Mutating a nanobody against a HicB family antitoxin

The target was a HicB family antitoxin from a toxin-antitoxin system: MVIEAVIERATDGTFNVYCSKEIFSGAGDTIEEAKADMMQQIKFYKETAIAEGFKYPAFLDGEYSFSYKIDAVSLMQYYVNSGILSLAGLEKLTGINQKQLWGYINGTKPRKAQEERIESGFRALDKDLNAIFA

The starting nanobody, numbered sequentially along its chain, was: EVQLVESGGGLVQTGDSLRLSCAASGSTDGIPVTAWFRQAPGKQRELVARVSRKGSIVYADFAKVRFTISRDTAKQTVYLQMSSLRPEDTAVYYCAVFMEGGMYWGQGTQVTVSS

This is the structural model for those sequences.
Amino acid sequence: MVIEAVIERATDGTFNVYCSKEIFSGAGDTIEEAKADMMQQIKFYKETAIAEGFKYPAFLDGEYSFSYKIDAVSLMQYYVNSGILSLAGLEKLTGINQKQLWGYINGTKPRKAQEERIESGFRALDKDLNAIFA
Amino acid sequence: EVQLVESGGGLVQTGDSLRLSCAASGSTDGIPVTAWFRQAPGKQRELVARVSRKGSIVYADFAKVRFTISRDTAKQTVYLQMSSLRPEDTAVYYCAVFMEGGMYWGQGTQVTVSS
Repeated sequence: MVIEAVIERATDGTFNVYCSKEIFSGAGDTIEEAKADMMQQIKFYKETAIAEGFKYPAFLDGEYSFSYKIDAVSLMQYYVNSGILSLAGLEKLTGINQKQLWGYINGTKPRKAQEERIESGFRALDKDLNAIFA
Repeated sequence: EVQLVESGGGLVQTGDSLRLSCAASGSTDGIPVTAWFRQAPGKQRELVARVSRKGSIVYADFAKVRFTISRDTAKQTVYLQMSSLRPEDTAVYYCAVFMEGGMYWGQGTQVTVSS
């Protein structure tokens, strides 16, 4: 069974991971630490639920894996707040105008298509830098 | 819907005692399982102590002698009494509440034990 989870970067540069439809989450200084923390919390929850006789999600008794999605807005928030990227730079990167980007950073929820454009912009930058430094 | 606020942390010296408090607000379906966890720098979060709905207590091995968990269900408050503190007890201490379909965490309170 594949469980949907979201990876978000906090403004202090740390990472949160949380399930879209389950109660489980984790945090850490790296993505791998955040995932490991979530796995520790799942283990704890299952052990406690068994000891207490709570019902718990059936997938915990079987094989499961995670499908991770990056919260692209949280990346923009981090890089803008840290001063590494500007709204003008993000416009060039994503093709989305600065007023819309400002709205997203300040709480306006982008539609799926706009989220994908933001992510594609970051992936394009990543590809360019890897081509230079690889 | 449950919010948890930890308090009582601080900087202390080896051998000191501290009492941590965790106040819950919001509604629960009955008395929940309540626990304290800690996370030291560079380590994974670990259980310190857990109180079942019926009041049974489980301690981590490192806590069995020096720490006591207690609960005041009327106040929706859980305590961790820590004695004979050591530098290795330095960590962020987290309160947690577990119930069917719910797992809630506080933001943590820092405990620093100097030698």

All structures and binding effects described here were predicted by computation, not measured.

The first step made Glu100Trp in the nanobody's CDR3, and the modelled interface deteriorated. An acid gave way to a large aromatic ring, but neither design could be placed reliably on the target, so no contacts explained the result. The starting sequence remained the template, the best design so far and the basis for the next step.

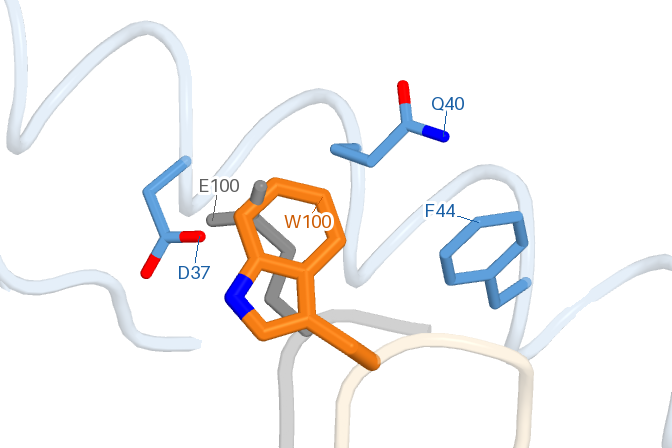
Glu100Trp with target Asp37, Gln40 and Phe44, the old binder overlaid on the new pose, showing the old side chain in gray, the new in orange and target residues in blue. Dashes in these pictures mark polar contacts in a single prediction; the description keeps to bonds found in a majority of the models.

Arg50Leu+Phe98Pro+Gly102Pro also made the modelled interface deteriorate. It removed a CDR2 charge and put two prolines into CDR3. Proline restricts the backbone and cannot donate a backbone hydrogen bond, but with the binding position still uncertain, no cause could be assigned.

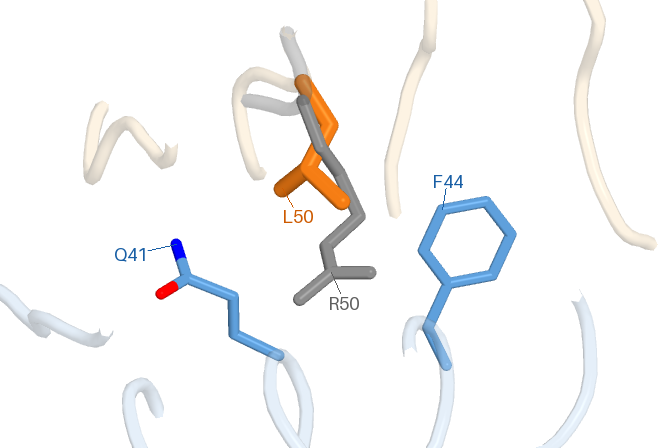
Arg50Leu with target Gln41 and Phe44, the old binder overlaid on the new pose.

With Val33Gly+Arg53Lys, the modelled interface again deteriorated. CDR1 lost a small hydrophobic side chain while CDR2 kept its positive charge, and no dependable pose emerged.

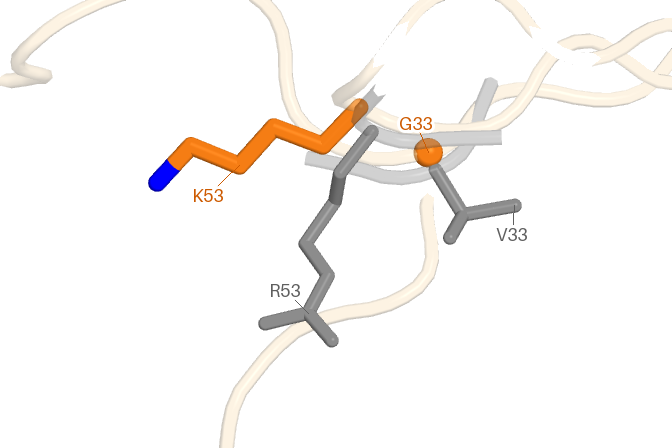
Val33Gly+Arg53Lys, the old binder overlaid on the new pose, with no target residue near enough to draw.

Step four tried Arg53Val+Gly102Asn and brought a deterioration in the modelled interface. A short hydrophobic residue in CDR2 and an amide in CDR3 left the docking unresolved.

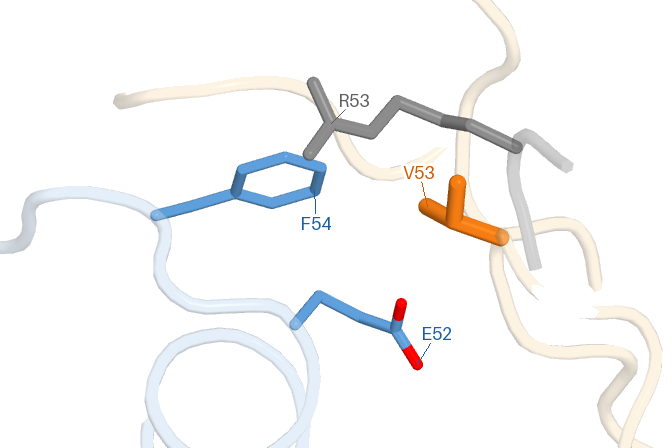
Arg53Val with target Glu52 and Phe54.

Thr34Met+Glu100Tyr+Met103Thr likewise caused the modelled interface to deteriorate. This placed a different aromatic at nanobody position 100, alongside changes in CDR1 and further along CDR3, without producing trustworthy contacts.

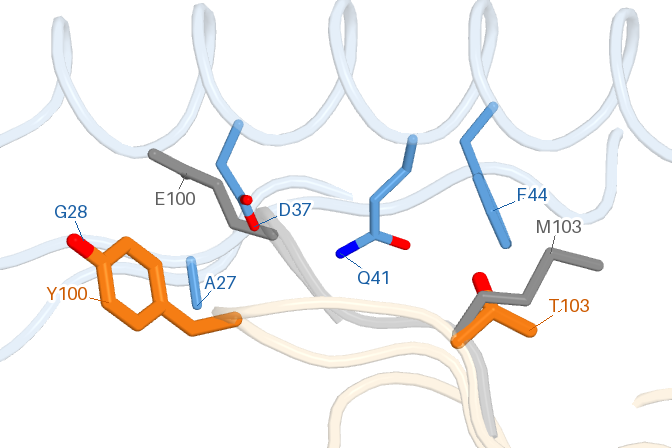
Glu100Tyr+Met103Thr with target Asp37, Gln41 and Phe44, the old binder overlaid on the new pose.

After Arg53Ala+Gly101Ser, the modelled interface deteriorated. Trimming the CDR2 arginine to a methyl group and adding a hydroxyl to CDR3 did not settle where the nanobody sat.

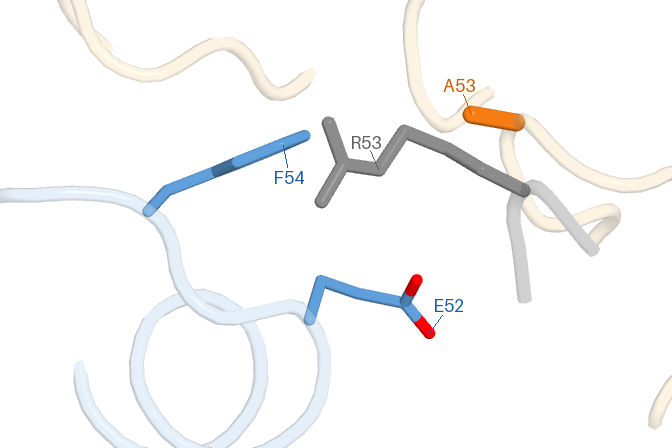
Arg53Ala with target Glu52 and Phe54.

Step seven, Arg53Leu+Glu100Lys, saw the modelled interface deteriorate too. It took a positive charge from CDR2 and reversed a charge in CDR3, and the pose stayed uncertain. Every replacement of nanobody Arg53 had come with another mutation, so none showed that the arginine itself mattered.

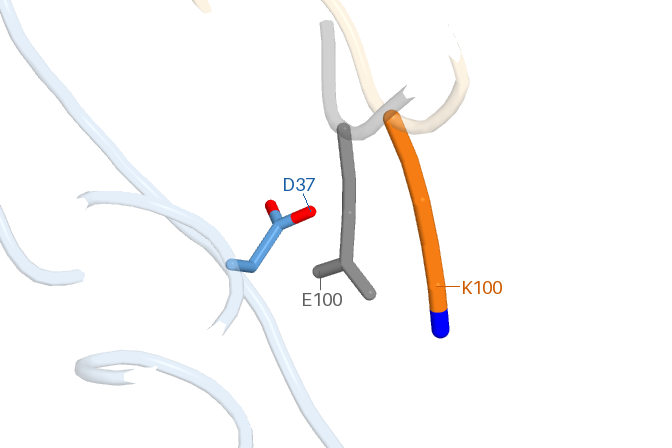
Glu100Lys with target Asp37, the old binder overlaid on the new pose.

Phe98Met+Met99Arg+Gly102Ala led to another deterioration of the modelled interface. CDR3 lost an aromatic ring and a flexible glycine and gained a positive charge, again with no credible placement to interpret.

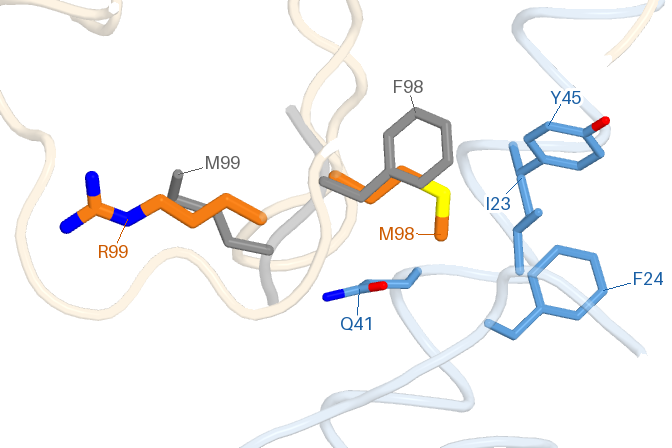
Phe98Met+Met99Arg with target Ile23, Phe24, Gln41 and Tyr45, the old binder overlaid on the new pose.

Glu100Asp came next, and the modelled interface deteriorated. The mutation only shortened the CDR3 acid by a methylene group, and contacts remained too uncertain to explain the effect.

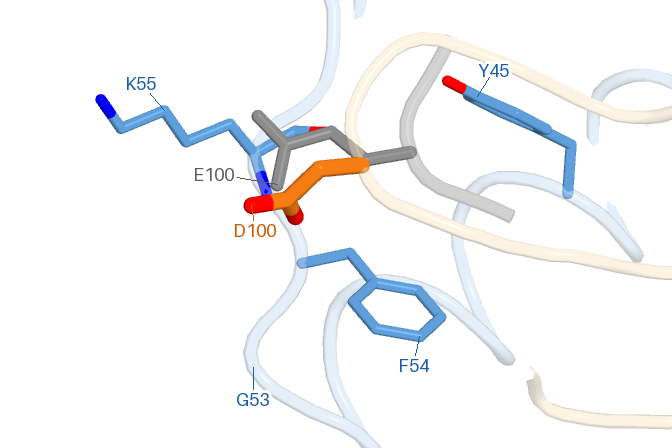
Glu100Asp with target Tyr45, Gly53, Phe54 and Lys55.

Under Val33Ile+Met103Thr, the modelled interface also deteriorated. A slightly larger hydrophobic residue in CDR1 and a shorter, polar one in CDR3 gave no reliable complex.

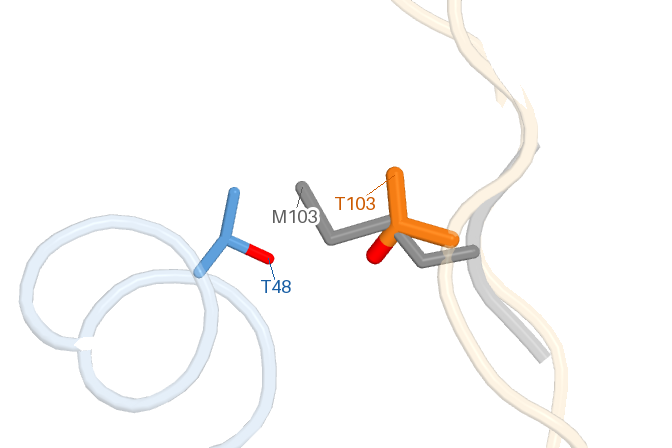
Met103Thr with target Thr48, the old binder overlaid on the new pose.

Step eleven introduced Gly101Pro, which made the modelled interface deteriorate. Exchanging the most flexible residue for the most constrained left CDR3 without well-defined contacts. The template was still the starting sequence.

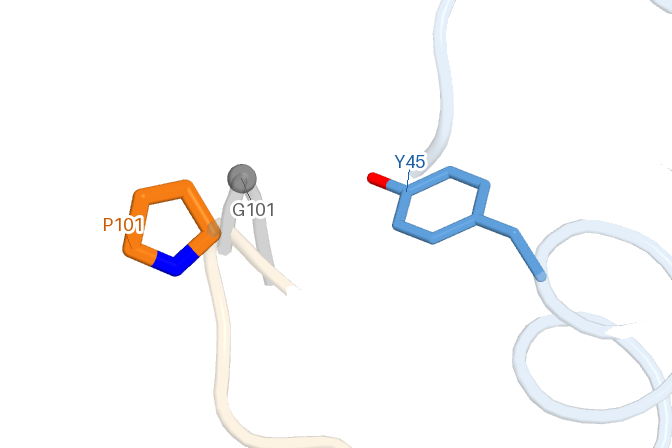
Gly101Pro with target Tyr45.

Pro32Phe+Glu100Trp+Gly101Arg improved the modelled interface greatly. Where the template had lacked a dependable pose, this design had one. In CDR1, the new Phe32 lay against target Tyr45 and Ala49, on a helix, and Phe54, in the following loop. In CDR3, Trp100 packed against Lys55, Tyr56 and Pro57 of that target loop, while its backbone hydrogen-bonded to Tyr45. Nanobody Arg101 reached a separate target loop, forming a salt bridge with Glu22 and a main-chain hydrogen bond with the backbone of Ile23.

The chemistry looked complementary, with rings covering a largely hydrophobic surface and a positive charge meeting an acid. No single mutation could take the credit, however. Glu100Trp alone had been unfavorable in the first step, so the gain evidently needed at least one of its companions. All three were carried into the new template.

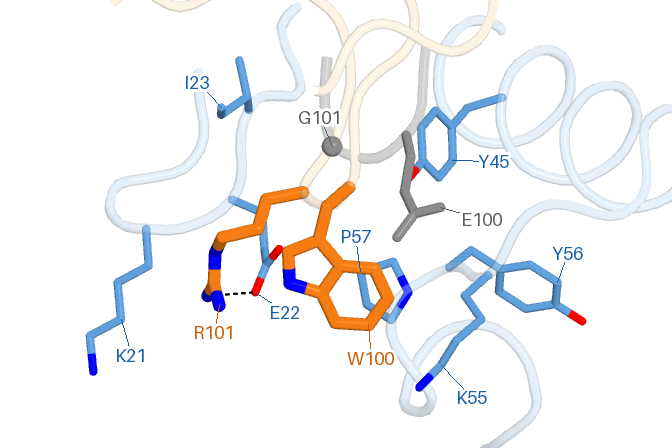
Glu100Trp+Gly101Arg with target Glu22, Ile23, Tyr45, Lys55, Tyr56 and Pro57.

On that template, Arg50Tyr+Met99Val improved the modelled interface further. In CDR2, Arg50 had packed against Thr48 and Glu52 of the target helix and made a salt bridge with Glu52. Tyr50 kept both packing contacts, replaced the salt bridge with a hydrogen bond and also touched target Phe44. A tyrosine plausibly suited this mixed surface, offering a ring to the nonpolar part and a hydroxyl to the acid. In CDR3, Val99 preserved the backbone hydrogen bond that Met99 had made to target Tyr45. The visible changes centered on position 50, but valine might have helped by shaping the loop, and both mutations joined the template.

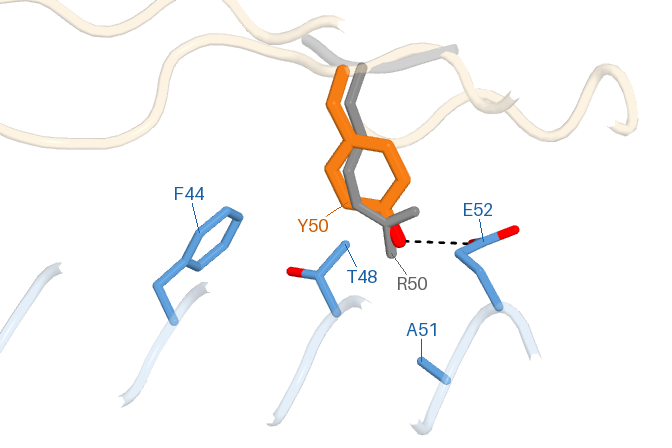
Arg50Tyr with target Phe44, Thr48, Ala51 and Glu52.

Step fourteen made Phe32Leu+Val99Met, and the modelled interface deteriorated. Nanobody Phe32 had spanned target Tyr45, Ala49 and Phe54, whereas Leu32 reached only Phe54. Nearby, nanobody Val33 shifted from target Thr48 to Phe54, and Trp100 lost touch with target Lys55. The restored Met99 kept the backbone bond to target Tyr45. Leucine was probably too small to bridge the helix and loop, although the reversal at position 99 could have contributed. The template was unchanged.

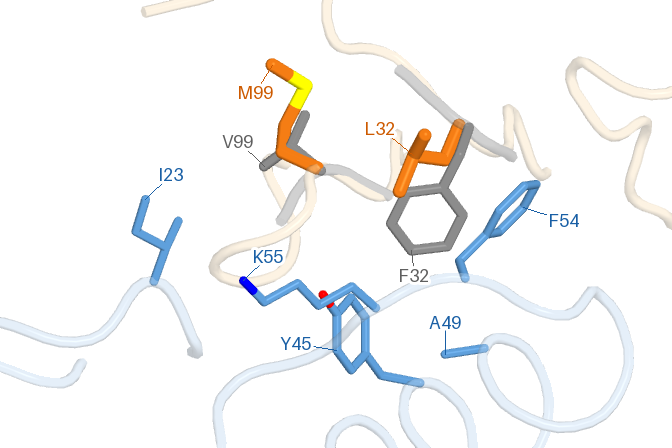
Phe32Leu+Val99Met with target Ile23, Tyr45, Ala49, Phe54 and Lys55.

With Trp100Phe, the modelled interface improved. In the current template, Trp100 packed against target Lys55 and Tyr56 but no longer against Pro57. Phe100 contacted all of these and retained the backbone hydrogen bond to target Tyr45, suggesting that the smaller ring fitted this loop more snugly. The gain came despite the loss of a salt bridge between nanobody framework Arg45 and target Asp37. As the only mutation in the step, Trp100Phe could be credited directly, and it entered the template.

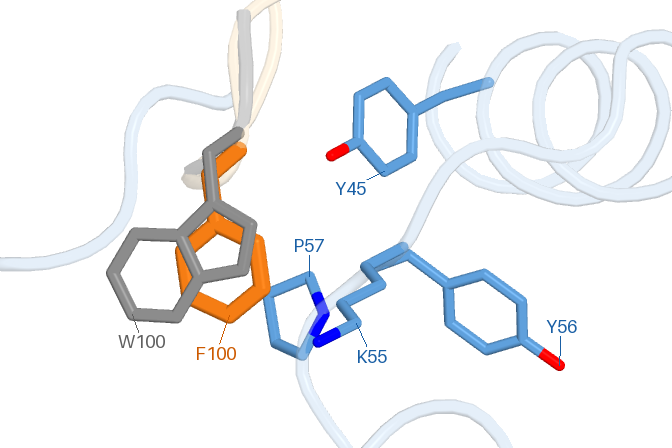
Trp100Phe with target Tyr45, Lys55, Tyr56 and Pro57.

Phe32Ala+Gly102Arg made the modelled interface deteriorate sharply. The nanobody no longer had a reliable pose. Alanine removed the ring that had rested on target Tyr45, Ala49 and Phe54, while a long, charged arginine replaced a CDR3 glycine that had only grazed target Ile23, Phe24 and Tyr45. Lost packing would agree with the leucine result, but crowding or altered backbone geometry at position 102 was also possible. Neither mutation was kept.

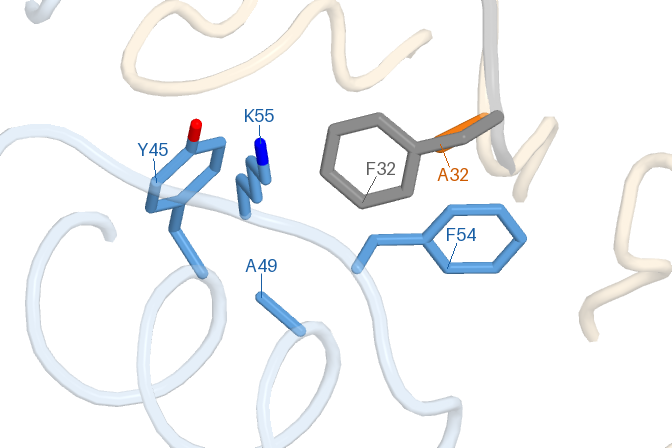
Phe32Ala with target Tyr45, Ala49, Phe54 and Lys55, the variant overlaid on the earlier design's pose.

The best design overall was the template from step fifteen, carrying Pro32Phe+Arg50Tyr+Met99Val+Glu100Phe+Gly101Arg. Its modelled interface was greatly improved over the start and was predicted with confidence. Its sequence was: EVQLVESGGGLVQTGDSLRLSCAASGSTDGIFVTAWFRQAPGKQRELVAYVSRKGSIVYADFAKVRFTISRDTAKQTVYLQMSSLRPEDTAVYYCAVFVFRGMYWGQGTQVTVSS

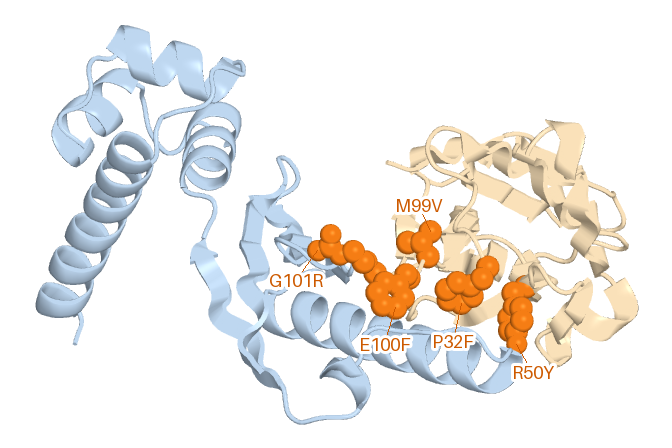
The whole final complex, with the target in pale blue, the nanobody in pale orange and side chains that differ from the start as orange spheres.

For this target, the predictions favored aromatic coverage of the helix around Phe44, Tyr45, Thr48 and Ala49 and of the loop from Phe54 to Pro57. Phenylalanine at nanobody position 32 bridged the two, and phenylalanine was preferred to tryptophan at position 100. The nanobody's original Phe37 and Phe98 covered target Phe44, with Phe98 also reaching Tyr45 and Thr48. Nanobody Val33 rested on target Thr48, and Arg53 and Lys54 lay against target Phe54.

Around that core, the predictions favored well-placed polar partners. Target Glu52 took hydrogen bonds from nanobody Tyr50, Ser52 and Ser56, and needed no salt bridge from position 50, while target Glu22 paired with nanobody Arg101. The CDR3 backbone bonded to target Tyr45 through Val99 and Phe100 and to target Ile23 through Arg101 and Met103, and framework Trp105 bonded to target Gln41. The changes to avoid, with the caution that they were tested only in combination, were shrinking nanobody Phe32 and replacing Gly102 with a bulky residue.